The target is a CARD domain-containing protein from Cyprinidae, the carp family, and the sequence used may be just one domain of it.

Target sequence: NFEKFGSKTVLKLKQSVILVIRVKMVMPIVDELRSGGMLEWEPYCKIRAADTNQKKMRELYEVLHSGGDKVKSAFYSQLEMQEPCLFRDLGKAP

The site combines a helical face with a short strand and neighbouring loops. The binder is a 117-residue nanobody, numbered sequentially rather than by an antibody scheme.

Starting binder: DVQLVESGGGVVQPGGSLRLSCVASGYIYKYDPLGWYRQAPGKEREKVAHIVNERFPLYADSAKGRFTISRDESKNTVYLQMNSLRPEDTAAYYCRALIVREEVIYWGQGTLVTVSS

Co-folded model of the target and the binder:
Amino acid sequence: NFEKFGSKTVLKLKQSVILVIRVKMVMPIVDELRSGGMLEWEPYCKIRAADTNQKKMRELYEVLHSGGDKVKSAFYSQLEMQEPCLFRDLGKAP
Amino acid sequence: DVQLVESGGGVVQPGGSLRLSCVASGYIYKYDPLGWYRQAPGKEREKVAHIVNERFPLYADSAKGRFTISRDESKNTVYLQMNSLRPEDTAAYYCRALIVREEVIYWGQGTLVTVSS
């Protein structure tokens, strides 16, 4: 009985561990966020200075959790553009 | 809750144009991504375009130069202008909203575009 009522697909945003492990294009995403005014200078420099993608992503994730919906929206848009297969996987049912 | 209703699909000859509309009911924040995806028979759903706000459209390579996405916040509507249509553009076209605060993707029910001679 679902054909009459288009329904929502729940985007399954995995816990931070999955993002930290799986995001490979961290600095391209971070550079676009900075360039778009979504990321302040101090957090940007802290992320850039971290020496592994995992540490960079952990720092970015903290900014996303403390930030407003604007920065989260920009992040998800960049994640979908830079990591389309990962983004698709995050939105799939288990 | 958000509901998305697509319209504007139809049958068109190669080289033709169509304009798809997606009207949202419910609140959509101006930076929540809105976009269009399509799915041809036997194929996976693929991105066509999305827009975060009226100044930042993003396009799949297959859409660049032929399709234009736009958003009218006052009408809670997103549009896809499709020009120079080809038979390979034949698909169900779905409107998608990513509501960041809710961490939810909403999909419309789709509108069919058929490009055939």

All structures and effects on binding here are computed predictions, not measurements. Each variant is made from the running best, initially the starting binder, and is dropped unless predicted to improve on it. Target residues are marked as such, and all others are the binder's.

Problem: Is p.Ile105Asn likely to improve, impair or maintain binding?

Solution: It likely impairs it. In CDR3, Ile105 makes a backbone hydrogen bond with target Thr9 and rests against target Leu11. With asparagine, no reliable complex emerges. A polar amide probably suits that hydrophobic neighbour poorly.

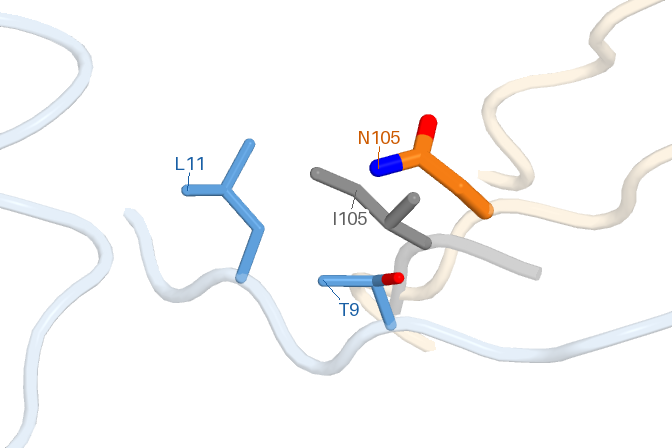
p.Ile105Asn beside target Thr9 and Leu11, with the old side chain gray, the new one orange and target residues blue. Each close-up shows one of several predicted models, with close polar atoms joined by dashes; the description keeps to bonds found in a majority of the models.

Problem: Is p.Leu58Ile + p.Leu98Lys + p.Val104Thr predicted to make the binder less sticky toward the target?

Solution: Yes, it is predicted to be less sticky. Leu58 in CDR2 touches target Met81, while Leu98 and Val104 in CDR3 touch target Tyr76 and Lys8, respectively. The variant has no dependable placement. Putting a charge at the hydrophobic position 98 may be costly, but no replacement is isolated.

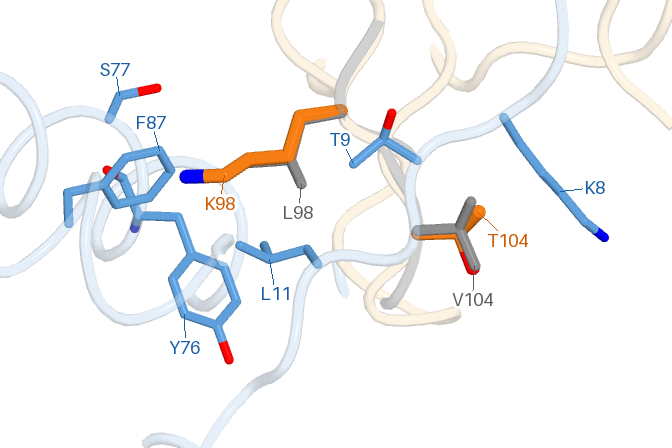
p.Leu98Lys and p.Val104Thr laid onto the earlier pose, near target Lys8, Tyr76 and Phe87.

Problem: Is p.Pro33Leu + p.Val52Ile + p.Phe56Tyr expected to bind less well than the running best?

Solution: No, better binding is expected, and this becomes the running best. Pro33 in CDR1 and Val52 in CDR2 only graze target Ser73 and Ser77. Leu33 settles against both, and Ile52 against target Ser73. Tyr56 hydrogen-bonds to target Lys70, where phenylalanine has no lasting contact, and Arg101 gains a salt bridge with target Asp69. Larger side chains plausibly fill space over the small serines, though the credit is shared.

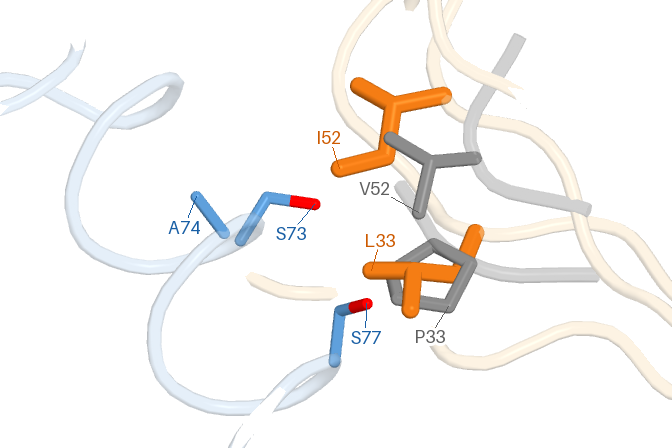
p.Pro33Leu and p.Val52Ile with target Ser73, Ala74 and Ser77.

Problem: In summary, what does p.Tyr29Phe + p.Tyr31Phe + p.Leu33Pro do to binding?

Solution: Predicted binding is greatly reduced. The CDR1 tyrosines lie against target Asp69, with Tyr31 also reaching target Lys70 and Ser73. Removing their hydroxyls along with the leucine over the target serines leaves no trustworthy complex, and the causes cannot be separated.

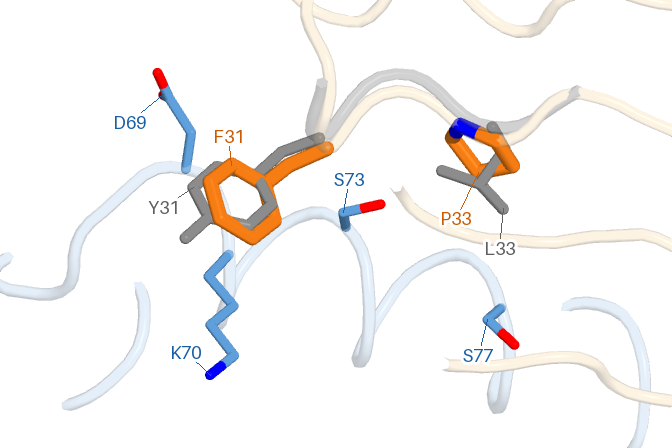
p.Tyr31Phe and p.Leu33Pro laid onto the earlier pose, near target Asp69, Lys70, Ser73 and Ser77.

Problem: What is the predicted effect of p.Tyr31Glu + p.Tyr56Asp + p.Leu58Arg on binding?

Solution: Positive, so this becomes the running best. Glu31 keeps the tyrosine's contacts, although its charge lies close to that of target Asp69. Asp56 gives up the bond to target Lys70, and Arg58 still touches target Met81. Elsewhere, His50 gains contact with target Glu80 and Met81, and Leu33 with target Tyr76. These gains may outweigh the drawbacks, but the replaced residues' own contacts do not explain the result.

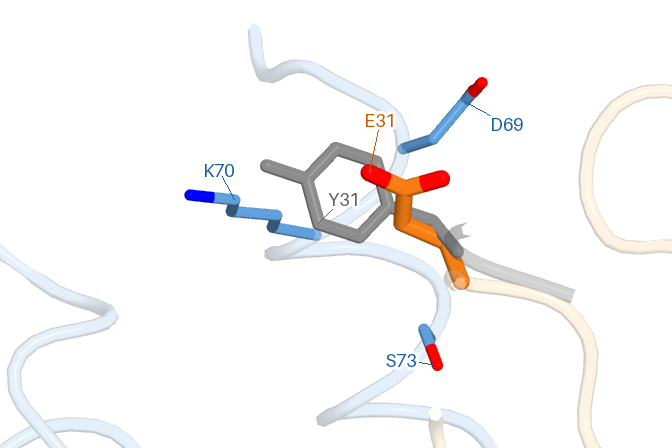
p.Tyr31Glu with target Asp69, Lys70 and Ser73.

Problem: Is p.Glu31Tyr + p.Asp56Tyr + p.Glu103Arg likely to improve, impair or maintain binding?

Solution: It likely impairs it severely. Glu103 in CDR3 hydrogen-bonds to target Tyr76 and, through its backbone, to target Leu11. The variant cannot be placed with confidence. Both tyrosines are tolerated in an earlier design, so suspicion falls on the charge reversal near target Lys12, without proof.

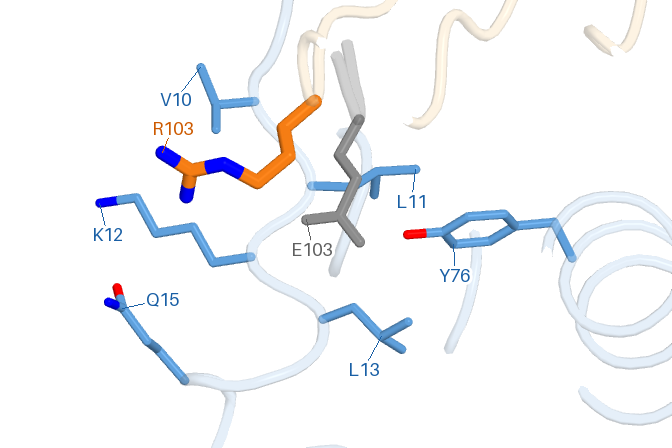
p.Glu103Arg laid onto the earlier pose, near target Leu11, Lys12, Leu13 and Tyr76.

Problem: Is p.Glu31Thr + p.Leu33Val + p.Leu98Asp predicted to make the binder less sticky?

Solution: Yes, far less sticky by prediction, with no reliable complex. Glu31 and Leu33 lie along the target helix, and Leu98 nestles among target Leu11, Tyr76 and Phe87. Burying aspartate in that hydrophobic patch is a plausible cost, as is shortening residue 33.

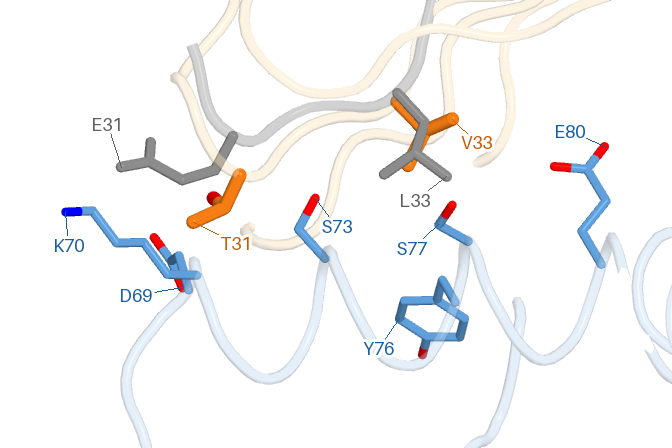
p.Glu31Thr and p.Leu33Val laid onto the earlier pose, near target Asp69, Ser73, Tyr76 and Ser77.

Problem: Is p.Asp56Phe expected to bind less well than the running best?

Solution: No, better binding is predicted, and the variant is carried forward. Asp56 has no lasting partner, whereas phenylalanine lies against target Gly36, Met38 and Ala74. Ile52 also reaches target Ala74, and Arg58 forms a salt bridge with target Glu32. The ring seems to suit this nonpolar patch. The starting binder's Phe56 makes no such contacts, so the benefit appears to depend on its surroundings.

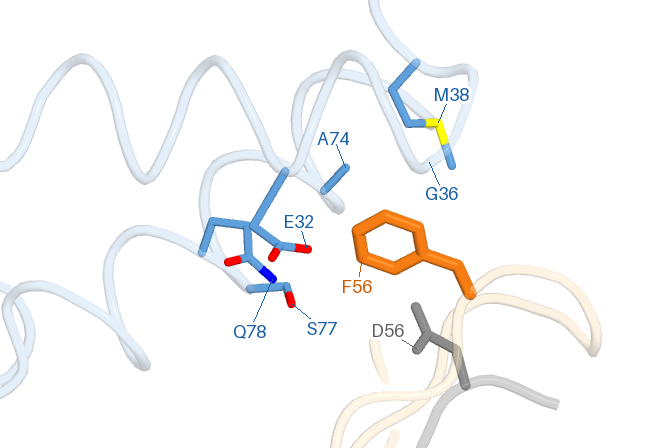
p.Asp56Phe with target Glu32, Gly36, Met38 and Ala74.

Problem: In summary, what does p.Asp32Gly + p.Glu103Asn + p.Ile105Leu do to binding?

Solution: Modelled binding is greatly reduced. The binder shifts, and the backbone bonds of residues 103 and 105 move from target Leu11 and Thr9 to target Phe5 and Glu3. Gly32 loses a faint contact, and Glu31 leaves the target helix. The original strand pairing appears to matter, though which replacement upsets it is unclear.

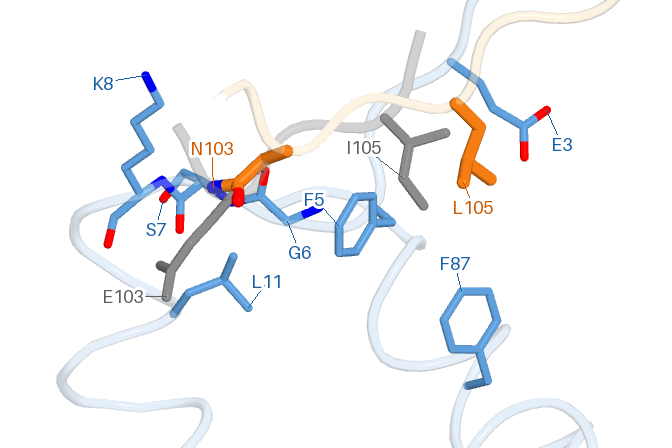
p.Glu103Asn and p.Ile105Leu with target Glu3, Phe5, Lys8 and Leu11.

Problem: What is the predicted effect of p.Asp32Glu + p.Ile52Thr + p.Arg96Tyr?

Solution: Negative, and strongly so. Glu32 makes no lasting contact, Thr52 loses isoleucine's fit against target Ser73 and Ala74, and Tyr96 in CDR3 trades a salt bridge with target Glu80 for a hydrogen bond. Phe56 also leaves target Gly36 and Met38. Poorer packing and weaker charge pairing may both contribute.

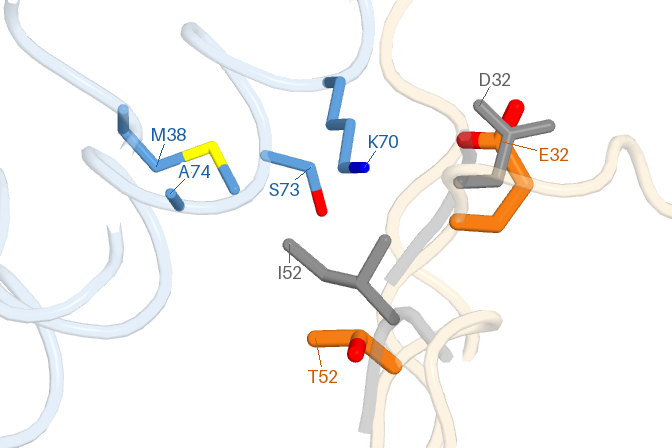
p.Ile52Thr and p.Asp32Glu with target Met38, Lys70, Ser73 and Ala74.

Problem: Is p.Arg58Leu likely to improve, impair or maintain binding?

Solution: It likely impairs it. Leucine still touches target Met81 but cannot form the salt bridge with target Glu32, and Phe56 slips off target Gly36 and Ala74. Arginine apparently serves twice, packing with its long stem and pairing with its charged tip.

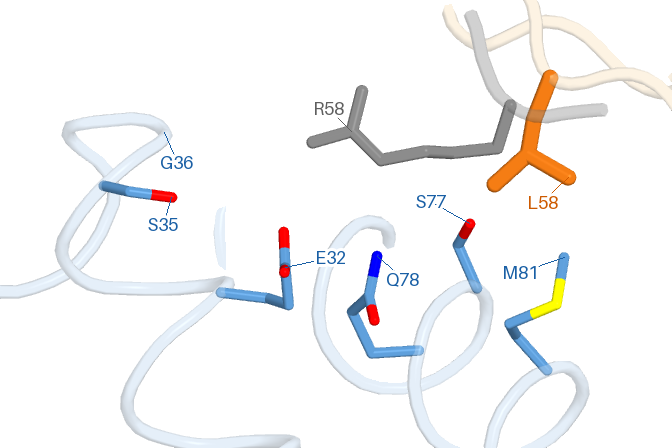
p.Arg58Leu with target Glu32, Gly36 and Met81.

Problem: Is p.Leu33Gly predicted to make the binder less sticky?

Solution: Yes, it is predicted to be much less sticky. Glycine makes a backbone hydrogen bond to target Ser73 but has no side chain to cover target Ser77. His50 loses its bond to that serine, and Leu98 loses target Phe87. Leucine's bulk probably helps seat its neighbours.

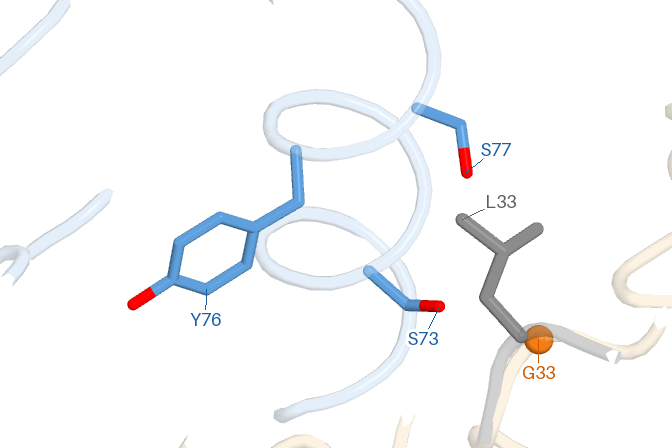
p.Leu33Gly with target Ser73, Tyr76 and Ser77.

Problem: Is p.Glu103Trp expected to bind less well than the running best?

Solution: Yes, much weaker binding is expected. Tryptophan keeps the backbone bond to target Leu11 and the contact with target Leu13, but no longer packs against the former. These modest changes hardly explain so large a drop. Glutamate's charge may suit nearby target Lys12 and Lys14, although no salt bridge is seen.

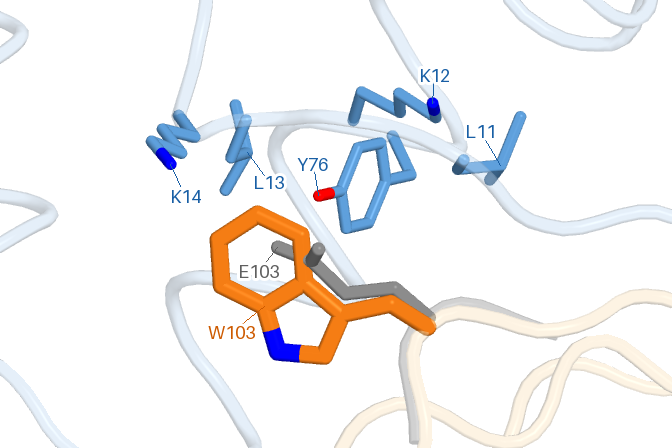
p.Glu103Trp with target Leu11, Lys12, Leu13 and Lys14.

Problem: In summary, what does p.Tyr59Val + p.Leu98Ile + p.Tyr106Ser do to binding?

Solution: Predicted binding is reduced. Ile98 keeps leucine's hydrophobic partners, and Val59 in CDR2 loses only a glancing contact with target Met81. Ser106 in CDR3 merely brushes target Lys8, on which the tyrosine rests, and His50 parts from target Ser77. These losses could explain the decline, but no replacement is tested alone.

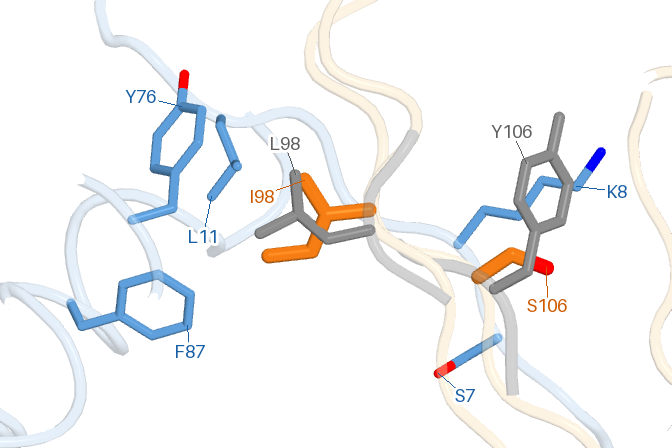
p.Leu98Ile and p.Tyr106Ser with target Lys8, Leu11, Tyr76 and Phe87.

Problem: What is the predicted effect of p.Arg55Met + p.Arg96Tyr + p.Arg101Lys?

Solution: Negative. Residue 55 in CDR2 has no lasting contact either way, and Lys101 preserves the salt bridge with target Asp69. Tyr96 again offers target Glu80 a hydrogen bond in place of a charge pair, making it the likeliest suspect, although Ile52 and Phe56 also lose some packing.

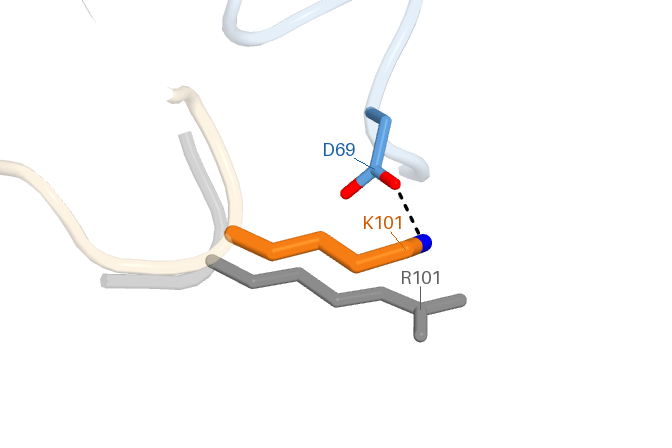
p.Arg101Lys with target Asp69.

Problem: Is p.Ile52His + p.Phe56Gln + p.Glu103Met likely to improve, impair or maintain binding?

Solution: It likely impairs it severely, and no convincing complex is found. Polar side chains replace the hydrophobic pair around target Ala74, while residue 103 loses its charge beside target Leu11 and Leu13. Either change could be responsible.

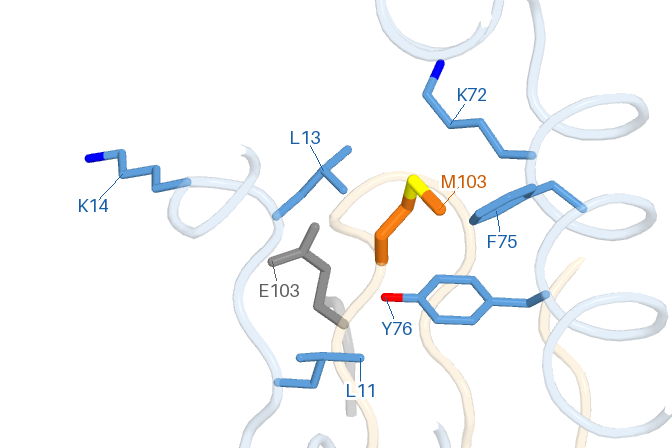
p.Glu103Met laid onto the earlier pose, near target Leu11, Leu13, Lys14 and Tyr76.

Problem: Is p.Asp32Asn + p.His50Trp + p.Tyr106His predicted to make the binder less sticky?

Solution: Yes, far less sticky by prediction. Asn32, like aspartate, only grazes target Ser73. In CDR2, Trp50 still bonds to target Ser77 and touches target Met81, but Arg58 loses that methionine, perhaps displaced by the larger ring. His106 also gives up target Lys8, so the blame is uncertain.

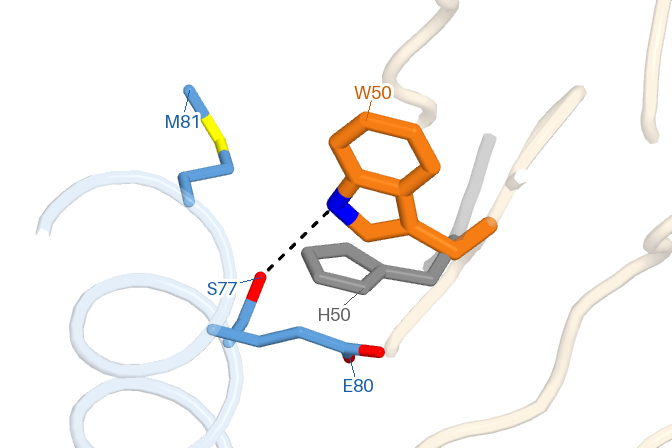
p.His50Trp with target Ser77, Glu80 and Met81.

Problem: Is p.Leu33Ser expected to bind less well than the running best?

Solution: Yes, much weaker binding is predicted. Serine hydrogen-bonds to target Ser77 instead of packing against it, while His50 loses its own bond there and Arg58 leaves target Met81. As with glycine, a new hydrogen bond seems a poor exchange for nonpolar bulk.

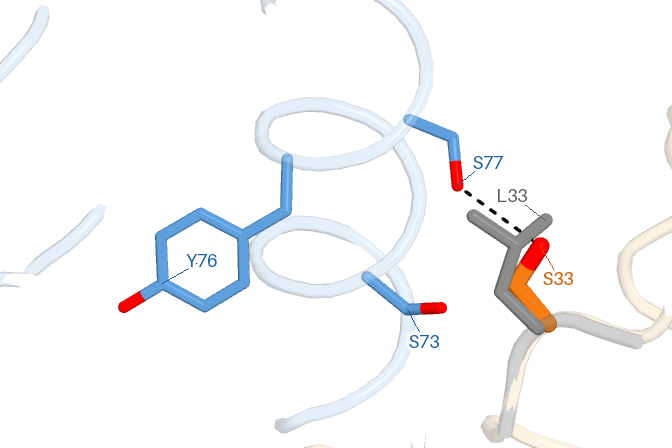
p.Leu33Ser with target Ser73, Tyr76 and Ser77.

Problem: In summary, what does p.Leu33Gln + p.His50Leu + p.Arg55Asp do to binding?

Solution: Computed binding is greatly reduced. Gln33 hydrogen-bonds to target Ser73 rather than covering target Ser77, Leu50 loses histidine's hold on target Ser77 and Met81, and residue 55 remains unengaged. Ile52 and Phe56 lose packing too. This fits a preference for leucine at 33, though the replacements act together.

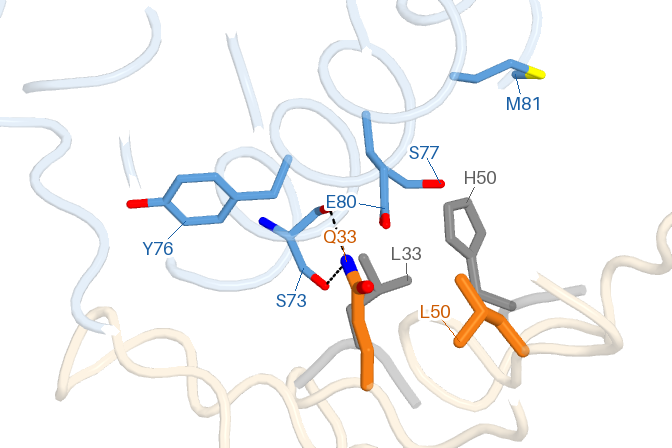
p.Leu33Gln and p.His50Leu with target Ser73, Ser77, Glu80 and Met81.

The overall best is the p.Asp56Phe variant, which differs from the start by p.Tyr31Glu + p.Pro33Leu + p.Val52Ile + p.Leu58Arg. It is predicted to bind far better than the starting binder, with moderate confidence in its interface.

Final binder: DVQLVESGGGVVQPGGSLRLSCVASGYIYKEDLLGWYRQAPGKEREKVAHIINERFPRYADSAKGRFTISRDESKNTVYLQMNSLRPEDTAAYYCRALIVREEVIYWGQGTLVTVSS

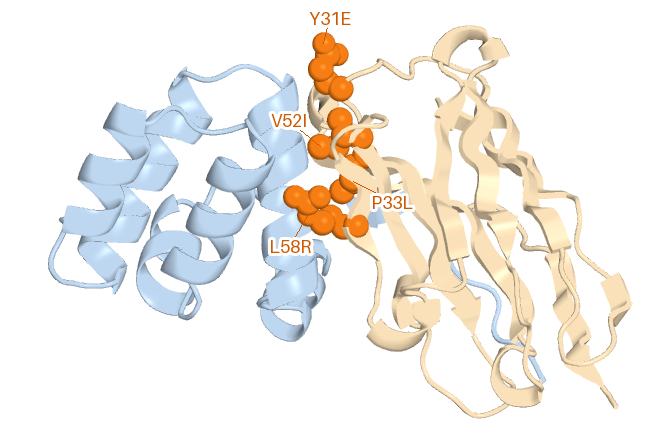
The whole final complex, with the target pale blue, the binder pale orange and side chains that differ from the start as orange spheres.

The predictions favor a CDR3 that pairs its backbone with target Thr9 and Leu11, keeps glutamate at 103, and presents hydrophobic Leu98 and Ile105 to target Leu11 and Phe87. Across the helical face, they favor nonpolar bulk from Leu33, Ile52 and Phe56, with the ring on target Gly36, Met38 and Ala74. Positive side chains at 58, 96 and 101 meet target Glu32, Glu80 and Asp69, respectively. Single replacements support the choices at 33, 56, 58, 103 and 105, while the case for the rest, including His50 and Tyr106, rests on combined changes.

The predictions disfavor small or polar residues at 33, asparagine at 105, tryptophan at 103 and, less certainly, charge at 98. Above all, they disfavor trading a well-packed hydrophobic side chain for an extra hydrogen bond.